The surface we are looking at is a patch where strands lie beside a helix, on a DUF3504 domain-containing protein from Anthozoa. The binder covering it is a nanobody. All the structures and binding outcomes here are computational predictions, not measurements.

Here is the target: MKQQGEESVKHKPCIENEDLLRLKESAVMSPSAPQGLLNNVWFHITLYFCRRGREGQRNLKKSSFVFLQDENGNRYATMAHDEASKNHQGGLSDNTVSFEKLGRMYQTEHPNDEYNALCLYLEKLNPVCSAFFQYPKRSWKGPQEGVWFENRCLGVNKLGDMMKFLSKAANLSKIYTNHSVRATAITLWSDAGLSNRHGPRRVLAQTAKTRGGILEVPAY

And here is the starting nanobody: EVQLVESGGGLVRAGGSLRLSCAASLRPSGRVIITMGWFRQDPGKEREFVAAINWILGTTSYPDSVKGRFTISKDNARNAVYLQMNNLKPEDTAVYYCAVALNFSGGPEDYDYWGQGTQVTVSS

Modelled complex:
């Protein structure tokens, strides 16, 4: 252990606001090319849906996500995991699915928002690969290609190091971890003034619904 | 849940044009359209993909057999899709079906709802 008093440094896992802005504006997150699109989608799926386990992320599929609209007609993406679990056995599953609030990634007015990036990602995935997270195509010739990814899923180690990679590639002020992404989501809910009375899952769902997306940086 | 109504089929001479329409009636179900597409089928044959449009991104897809002759477009307010068919050939004669996917998919078996079909007949 290289640090006494691990409370302050190791346990301030939130990504600072300056670094969130730097990350959002970085070419490393640009959806215009396969690597940037993968990075964008990975970061936001992790942020909205709190998938921190490398094996859990490796098991995601295209069918893991559903696209809905709320009572006001606002469009959002959410996890189908609980819904797929209900239908998996061909019968009525128990109520565990209905008791959990799922995060909502709302479509916004910004054309480069995380909702549109997710949709583009799903369209450009290799159709014969069942995994959601796939390796960027090495021979990619440009945005006009129908497939941007290889028939090859991202490995557990690659997924586990994604936020460290992004921290370095975007030259952030700190080297963050995947855990930092979940902590950031919870902090964004608190900064938005939402109560903690419903717990983290409710806060994430409410923030996504209220703000139309957690990472909409107000950069006028 | 989703009802699809096709229209615009009929009889046309080779070289002519037709415009098919398909309107989706959505119940308040919370689901959104991801893709709408057109397929066609001759009796006794499998359905053939004709055109698709991604509802969110607006991107379109066509097989080589219709590329350059057919154009798919959408109207978000009406939840409708259109197929403009130009320079029609006798081999374009078929029943044309509209389909909707509520999930991202890679093939015809992934479309969730299908219309009743509209006949297109191209005479020589």
């Amino acid at each position: 252990m290289k640090q006494q008093g691990e409370e302050s440094v190791k346990h301030k896992p939130c990504i600072e606001n300056e670094d969130l802005l730097r990350l959002k504006e970085s070419a490393v997150m640009s959806p215009s090319a396969p690597q940037g699109l993968l990075n964008n989608v990975w970061f936001h799926i992790t942020l909205y849906f709190c998938r921190r386990g490398r094996e859990g992320q490796r098991n995601l599929k295209k069918s893991s996500f559903v696209f809905l609209q709320d009572e006001n007609g606002n469009r959002y993406a959410t996890m189908a995991h609980d819904e797929a679990s209900k239908n998996h056995q061909g019968g009525l599953s128990d109520n565990t699915v209905s008791f959990e609030k799922l995060g909502r990634m709302y479509q916004t007015e910004h054309p480069n928002d995380e909702y549109n990036a997710l949709c583009l990602y799903l369209e450009k995935l290799n159709p014969v690969c069942s995994a959601f997270f796939q390796y960027p195509k090495r021979s990619w010739k440009g945005p006009q290609e129908g497939v941007w990814f290889e028939n090859r899923c991202l490995g557990v180690n690659k997924l586990g190091d994604m936020m460290k990679f992004l921290s370095k590639a975007a030259n952030l002020s700190k080297i963050y971890t995947n855990h930092s992404v979940r902590a950031t989501a919870i902090t964004l809910w608190s900064d938005a003034g939402l109560s903690n009375r419903h717990g983290p899952r409710r806060v994430l769902a409410q923030t996504a619904k209220t703000r139309g997306g957690i990472l909409e940086v107000p950069a006028y | 849940e989703v009802q699809l109504v096709e229209s615009g089929g009929g009889l046309v001479r080779a070289g002519g044009s037709l415009r098919l329409s398909c309107a989706a009636s959505l119940r308040p179900s919370g689901r959104v359209i991801i893709t709408m597409g057109w397929f066609r089928q001759d009796p006794g044959k499998e359905r053939e993909f004709v055109a698709a449009i991604n509802w969110i991104l607006g991107t379109t897809s066509y097989p080589d057999s219709v590329k350059g002759r057919f154009t798919i477009s959408k109207d978000n307010a009406r939840n409708a899709v259109y197929l403009q068919m130009n320079n029609l050939k006798p081999e374009d004669t078929a029943v044309y079906y509209c389909a909707v996917a509520l999930n991202f998919s890679g093939g015809p078996e992934d479309y969730d709802y299908w219309g009743q079909g509209t006949q297109v007949t191209v005479s020589s």

On the strand side, the binder's CDR1 loop makes backbone hydrogen bonds, G30 with target Q69 and V32 with target F67, while binder I34 leans on F67. On the helix side, CDR2 sets I56 and L57 against target C119 and its neighbours, and binder N54 and T59 hydrogen-bond to target E123. From CDR3, F104 bridges the two sides, touching target F67, C119 and L122.

We compare each design with the best so far, called the reference, beginning with this nanobody. Mutations are always in the binder.

## Design 1: G30N+G106K

G30N+G106K is predicted to strengthen binding, and becomes the reference. Binder N30 keeps the backbone bond that glycine made with target Q69. In CDR3, G106 had no lasting contact, whereas lysine hydrogen-bonds to the backbone of target E123 and rests against P127. Its long reach is a plausible source of the gain, though the mutations arrive together and we cannot separate them.

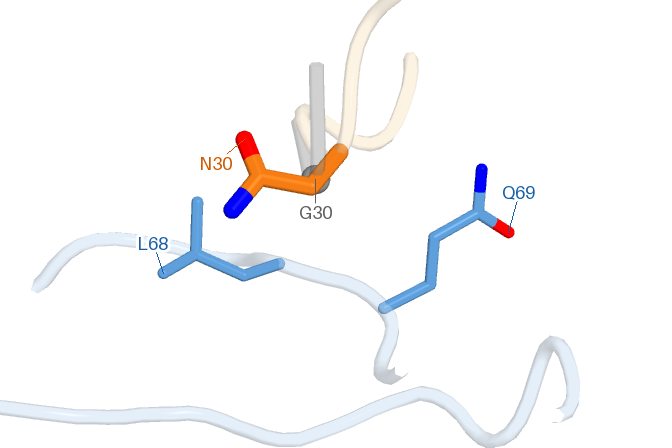
G30N beside target L68 and Q69, with the old side chain in gray, the new one in orange and target residues in blue. Dashes in these pictures mark polar contacts in a single prediction; the text goes by what most predictions agree on, which may be fewer bonds.

## Design 2: S105L

S105L scores above the reference, so we carry it forward. Serine only grazed target K62, while leucine settles against it. Lysine has a hydrocarbon stem beneath its charge, which probably suits a nonpolar neighbour. The gain comes even though binder K106 loses its contact with target P127.

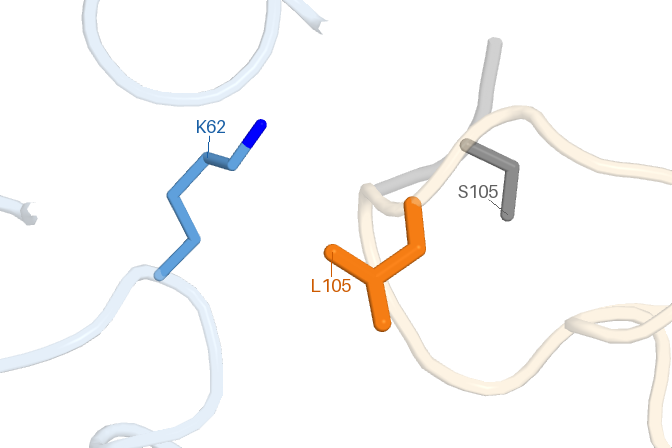
S105L next to target K62.

## Design 3: N30W+I56F

N30W+I56F is predicted to bind more weakly, and the reference stands. Tryptophan preserves the backbone bond to target Q69. Phenylalanine keeps isoleucine's contacts with target Y115 and C119 and adds Q107 and N116, but binder L57 comes away from C119. The ring may crowd its neighbour; touching more of the target need not mean fitting it better.

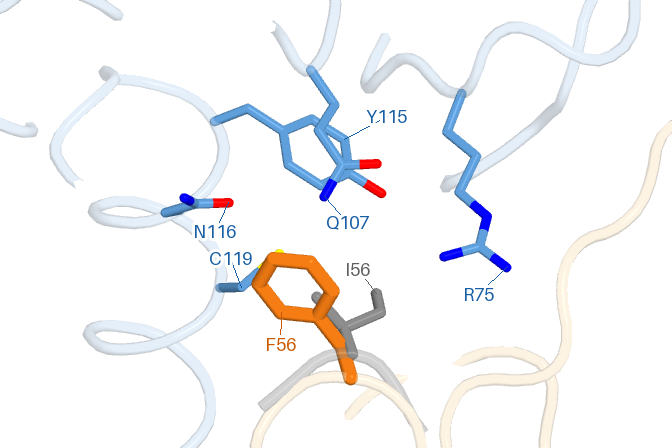
I56F among target R75, Q107, Y115, N116 and C119.

## Design 4: V32A+K106G

V32A+K106G scores far below the reference and is dropped. Alanine retains the backbone bond to target F67 but no longer reaches R75. Glycine gives up the hydrogen bond and salt bridge that lysine makes with target E123 in the reference, and binder L105 slips off target K62. Both mutations remove side-chain atoms that were in use, so either could be costly.

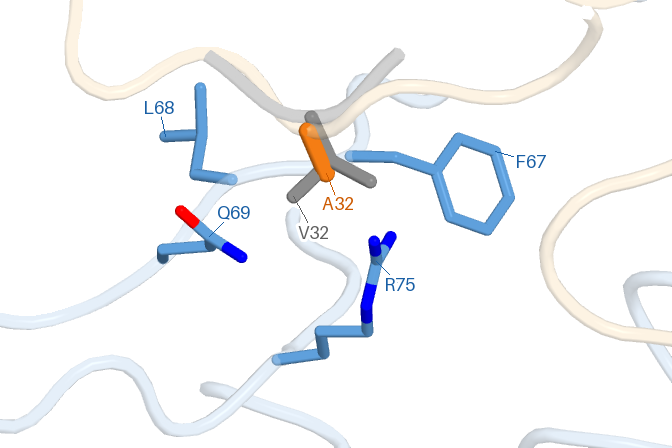
V32A with target F67, L68, Q69 and R75.

## Design 5: N30L+V32W

With N30L+V32W, the nanobody is much less likely to bind, by the model, and we keep neither mutation. Binder N30 and V32 both paired with the target strand's backbone. The variant cannot be placed reliably, so we have no new contacts to read. Tryptophan may be too bulky for valine's site, but leucine could also be responsible.

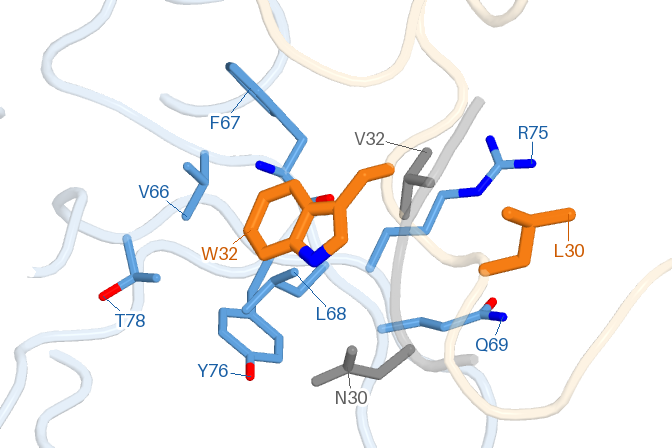
V32W and N30L laid onto the earlier design's pose, with target V66, F67, L68, Q69, R75, Y76 and T78.

## Design 6: V32I

V32I is predicted to be neutral, so valine stays. Isoleucine still touches target F67 and R75, trades L68 for Q69, and loses the backbone bond to F67. Meanwhile, binder S29 gains a backbone hydrogen bond to target Q69. The loop seems to absorb an extra methyl group by exchanging contacts.

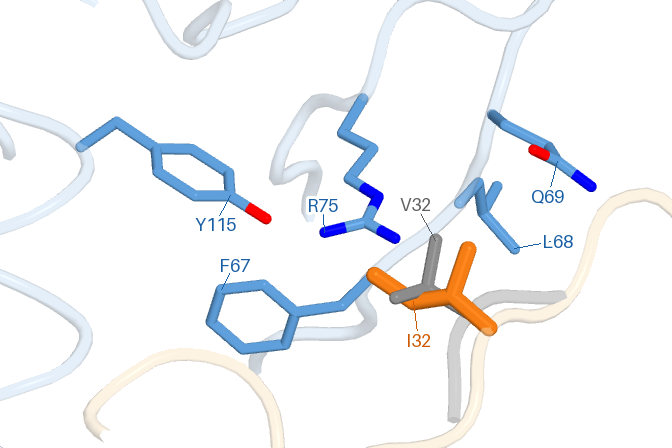
V32I with target F67, L68, Q69, R75 and Y115.

## Design 7: N54K+K106Y

N54K+K106Y is predicted to weaken binding and is set aside. You might expect a lysine at 54 to pair with the acidic target E123, but it only lies against it, and asparagine's hydrogen bond is gone. Tyrosine at 106 gives up lysine's bonds to E123 and meets target K62, which binder L105 leaves. Losing polar interactions around E123 is a reasonable explanation.

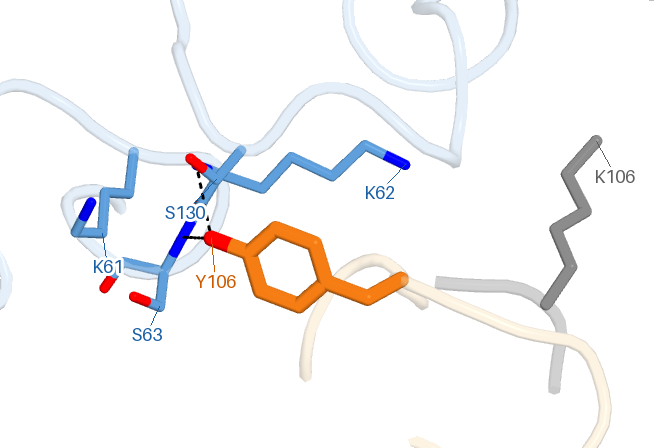
K106Y, with the old binder laid onto the new pose, near target K61, K62, S63 and S130.

## Design 8: I34L+W55M

I34L+W55M is predicted to bind more tightly, giving us a new reference. Leucine touches target F67, as isoleucine did. Tryptophan only brushed target R75, and methionine has no consistent partner.

The differences show up elsewhere. Binder N30 now touches target L68 and adds a hydrogen bond to the Q69 backbone, and binder L57 reaches target N116. Some packing against target E123 and K62 is lost. The loops may be seated better, but the contacts do not tell us which mutation helps.

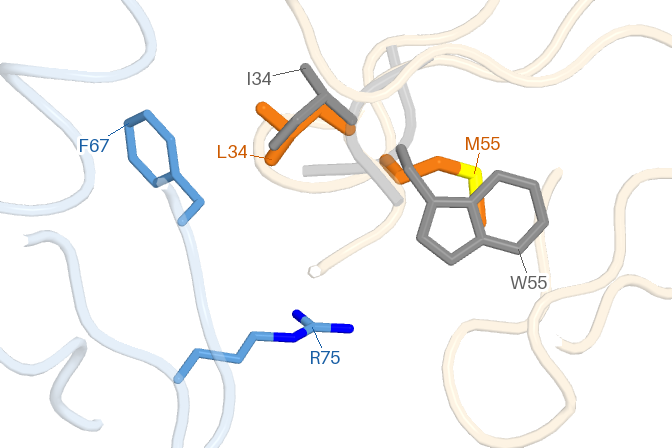
I34L and W55M beside target F67 and R75.

## Design 9: T59F+F104V

T59F+F104V is predicted to be strongly deleterious, and the reference is unchanged. At 59, threonine's hydrogen bond to target E123 gives way to a nonpolar contact with L120. At 104, phenylalanine spanned target F67, C119, L122 and E123, while valine reaches only L122. Losing a hydroxyl beside an acid and losing the bridge between strand and helix could both contribute.

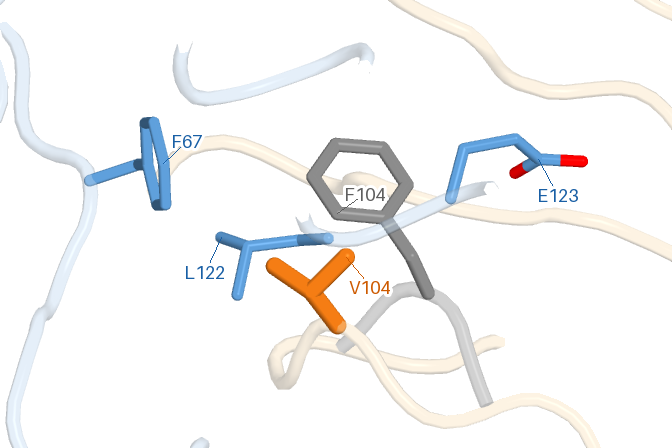
F104V, with the old binder laid onto the new pose, near target F67, L122 and E123.

## Design 10: N30L+L57N

N30L+L57N scores far below the reference and goes no further. No trustworthy pose emerges, so we can reason only from the old contacts. Leucine at 30 cannot make asparagine's side-chain hydrogen bond to target Q69. Asparagine at 57 puts a polar amide where leucine covered target N116, C119 and L120, a largely nonpolar patch that probably suits it poorly.

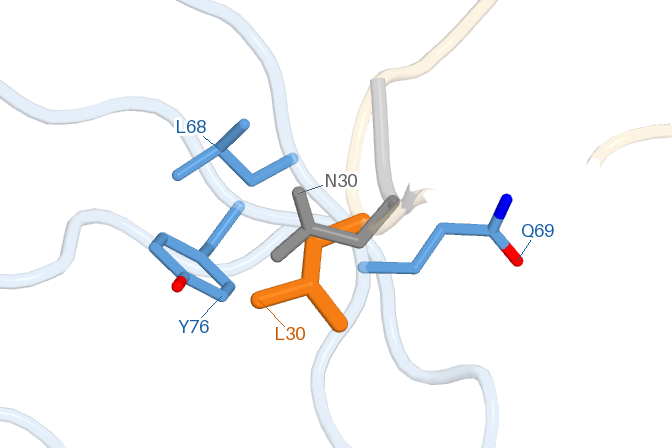
N30L near target L68, Q69 and Y76.

## Design 11: L34I+L105M

By the model, L34I+L105M is less likely to bind, so both leucines stay. Position 34 touches target F67 either way. Methionine at 105 loses what had become a faint contact with target K62, and binder L57 leaves target N116. That last contact appeared when L34 came in, which hints that branching at 34 matters, although neither design changes it alone.

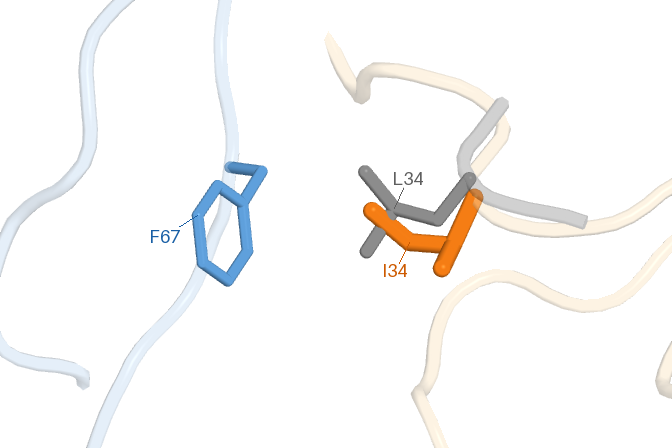
L34I against target F67.

## Design 12: V32I+K106Y

V32I+K106Y is predicted to weaken binding greatly, and is not kept. Isoleucine again loses the backbone bond to target F67, and binder N30 loses its added bond to target Q69. Lysine at 106, which in this reference bonds to the backbone of target G146, gives way to a tyrosine that touches target K62 and P127 and bonds to the L122 backbone.

Since V32I was neutral earlier, it is tempting to blame tyrosine. But the reference has changed, and isoleucine may now cost more.

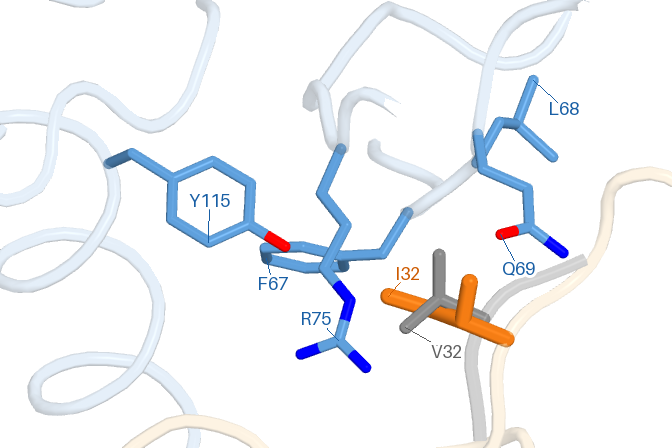
V32I among target F67, L68, Q69, R75 and Y115.

## Design 13: R31E+I56F

R31E+I56F is predicted to bind far more weakly, leaving the reference in place. Glutamate exchanges arginine's contact with target L68 for a backbone hydrogen bond to Q69. Nearby, binder N30 loses its added bond to Q69, and binder V32 its backbone bond to target F67. Phenylalanine again reaches target Q107 and N116, and again binder L57 loses a contact, this time N116. Both loops appear disturbed.

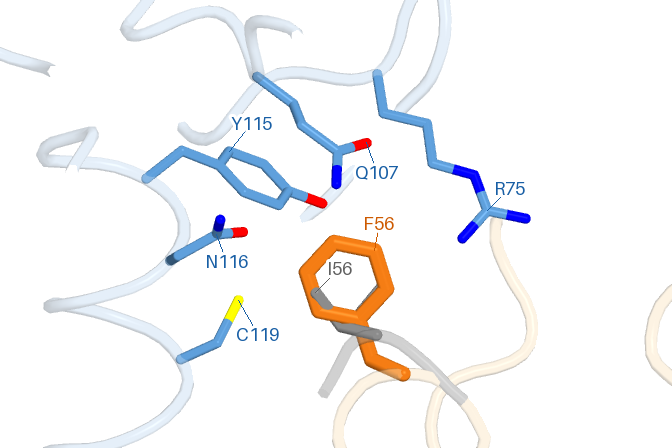
I56F with target R75, Q107, Y115, N116 and C119.

## Design 14: V32F+L57V

V32F+L57V scores far below the reference and is discarded. Phenylalanine at 32 still touches target F67, L68 and R75, but the backbone bond to F67 goes, as do binder N30's added bond and binder R31's contact with L68. Valine at 57 keeps target N116 and loses C119 and L120. One side chain is plausibly too large and the other too short.

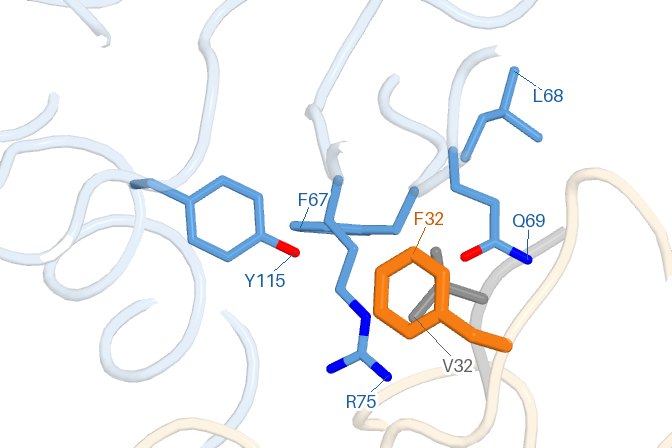
V32F beside target F67, L68, Q69, R75 and Y115.

## What this target wants

The best design overall is design 8, which carries G30N+I34L+W55M+S105L+G106K. It scores far above the start, and its interface is predicted with confidence.

Here is its sequence: EVQLVESGGGLVRAGGSLRLSCAASLRPSNRVILTMGWFRQDPGKEREFVAAINMILGTTSYPDSVKGRFTISKDNARNAVYLQMNNLKPEDTAVYYCAVALNFLKGPEDYDYWGQGTQVTVSS

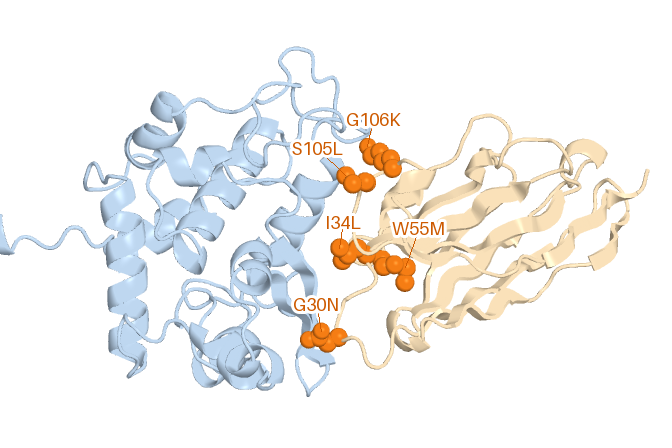
The whole final complex, with the target in pale blue, the binder in pale orange and side chains that differ from the start as orange spheres.

Along the target strand from F67 to Q69, the predictions favor backbone pairing supported by modest side chains: asparagine at binder position 30, valine at 32 and leucine at 34, with R31 against target L68. Isoleucine at 32 is tolerated in one setting, while designs with alanine or an aromatic there fare much worse.

Over the helix, they favor aliphatic residues at binder positions 56 and 57, a small hydrogen-bonding residue such as T59 facing target E123, and the ring of binder F104 joining helix to strand. At the edge, they favor leucine over serine at binder position 105, and lysine at 106.

Most mutations come in pairs, so the cautions about single positions are inferences. The predictions lean against adding aromatic bulk at binder positions 32, 56 or 106, shortening 57 or 104, making 57 polar, and giving up the CDR2 hydrogen bonds to target E123.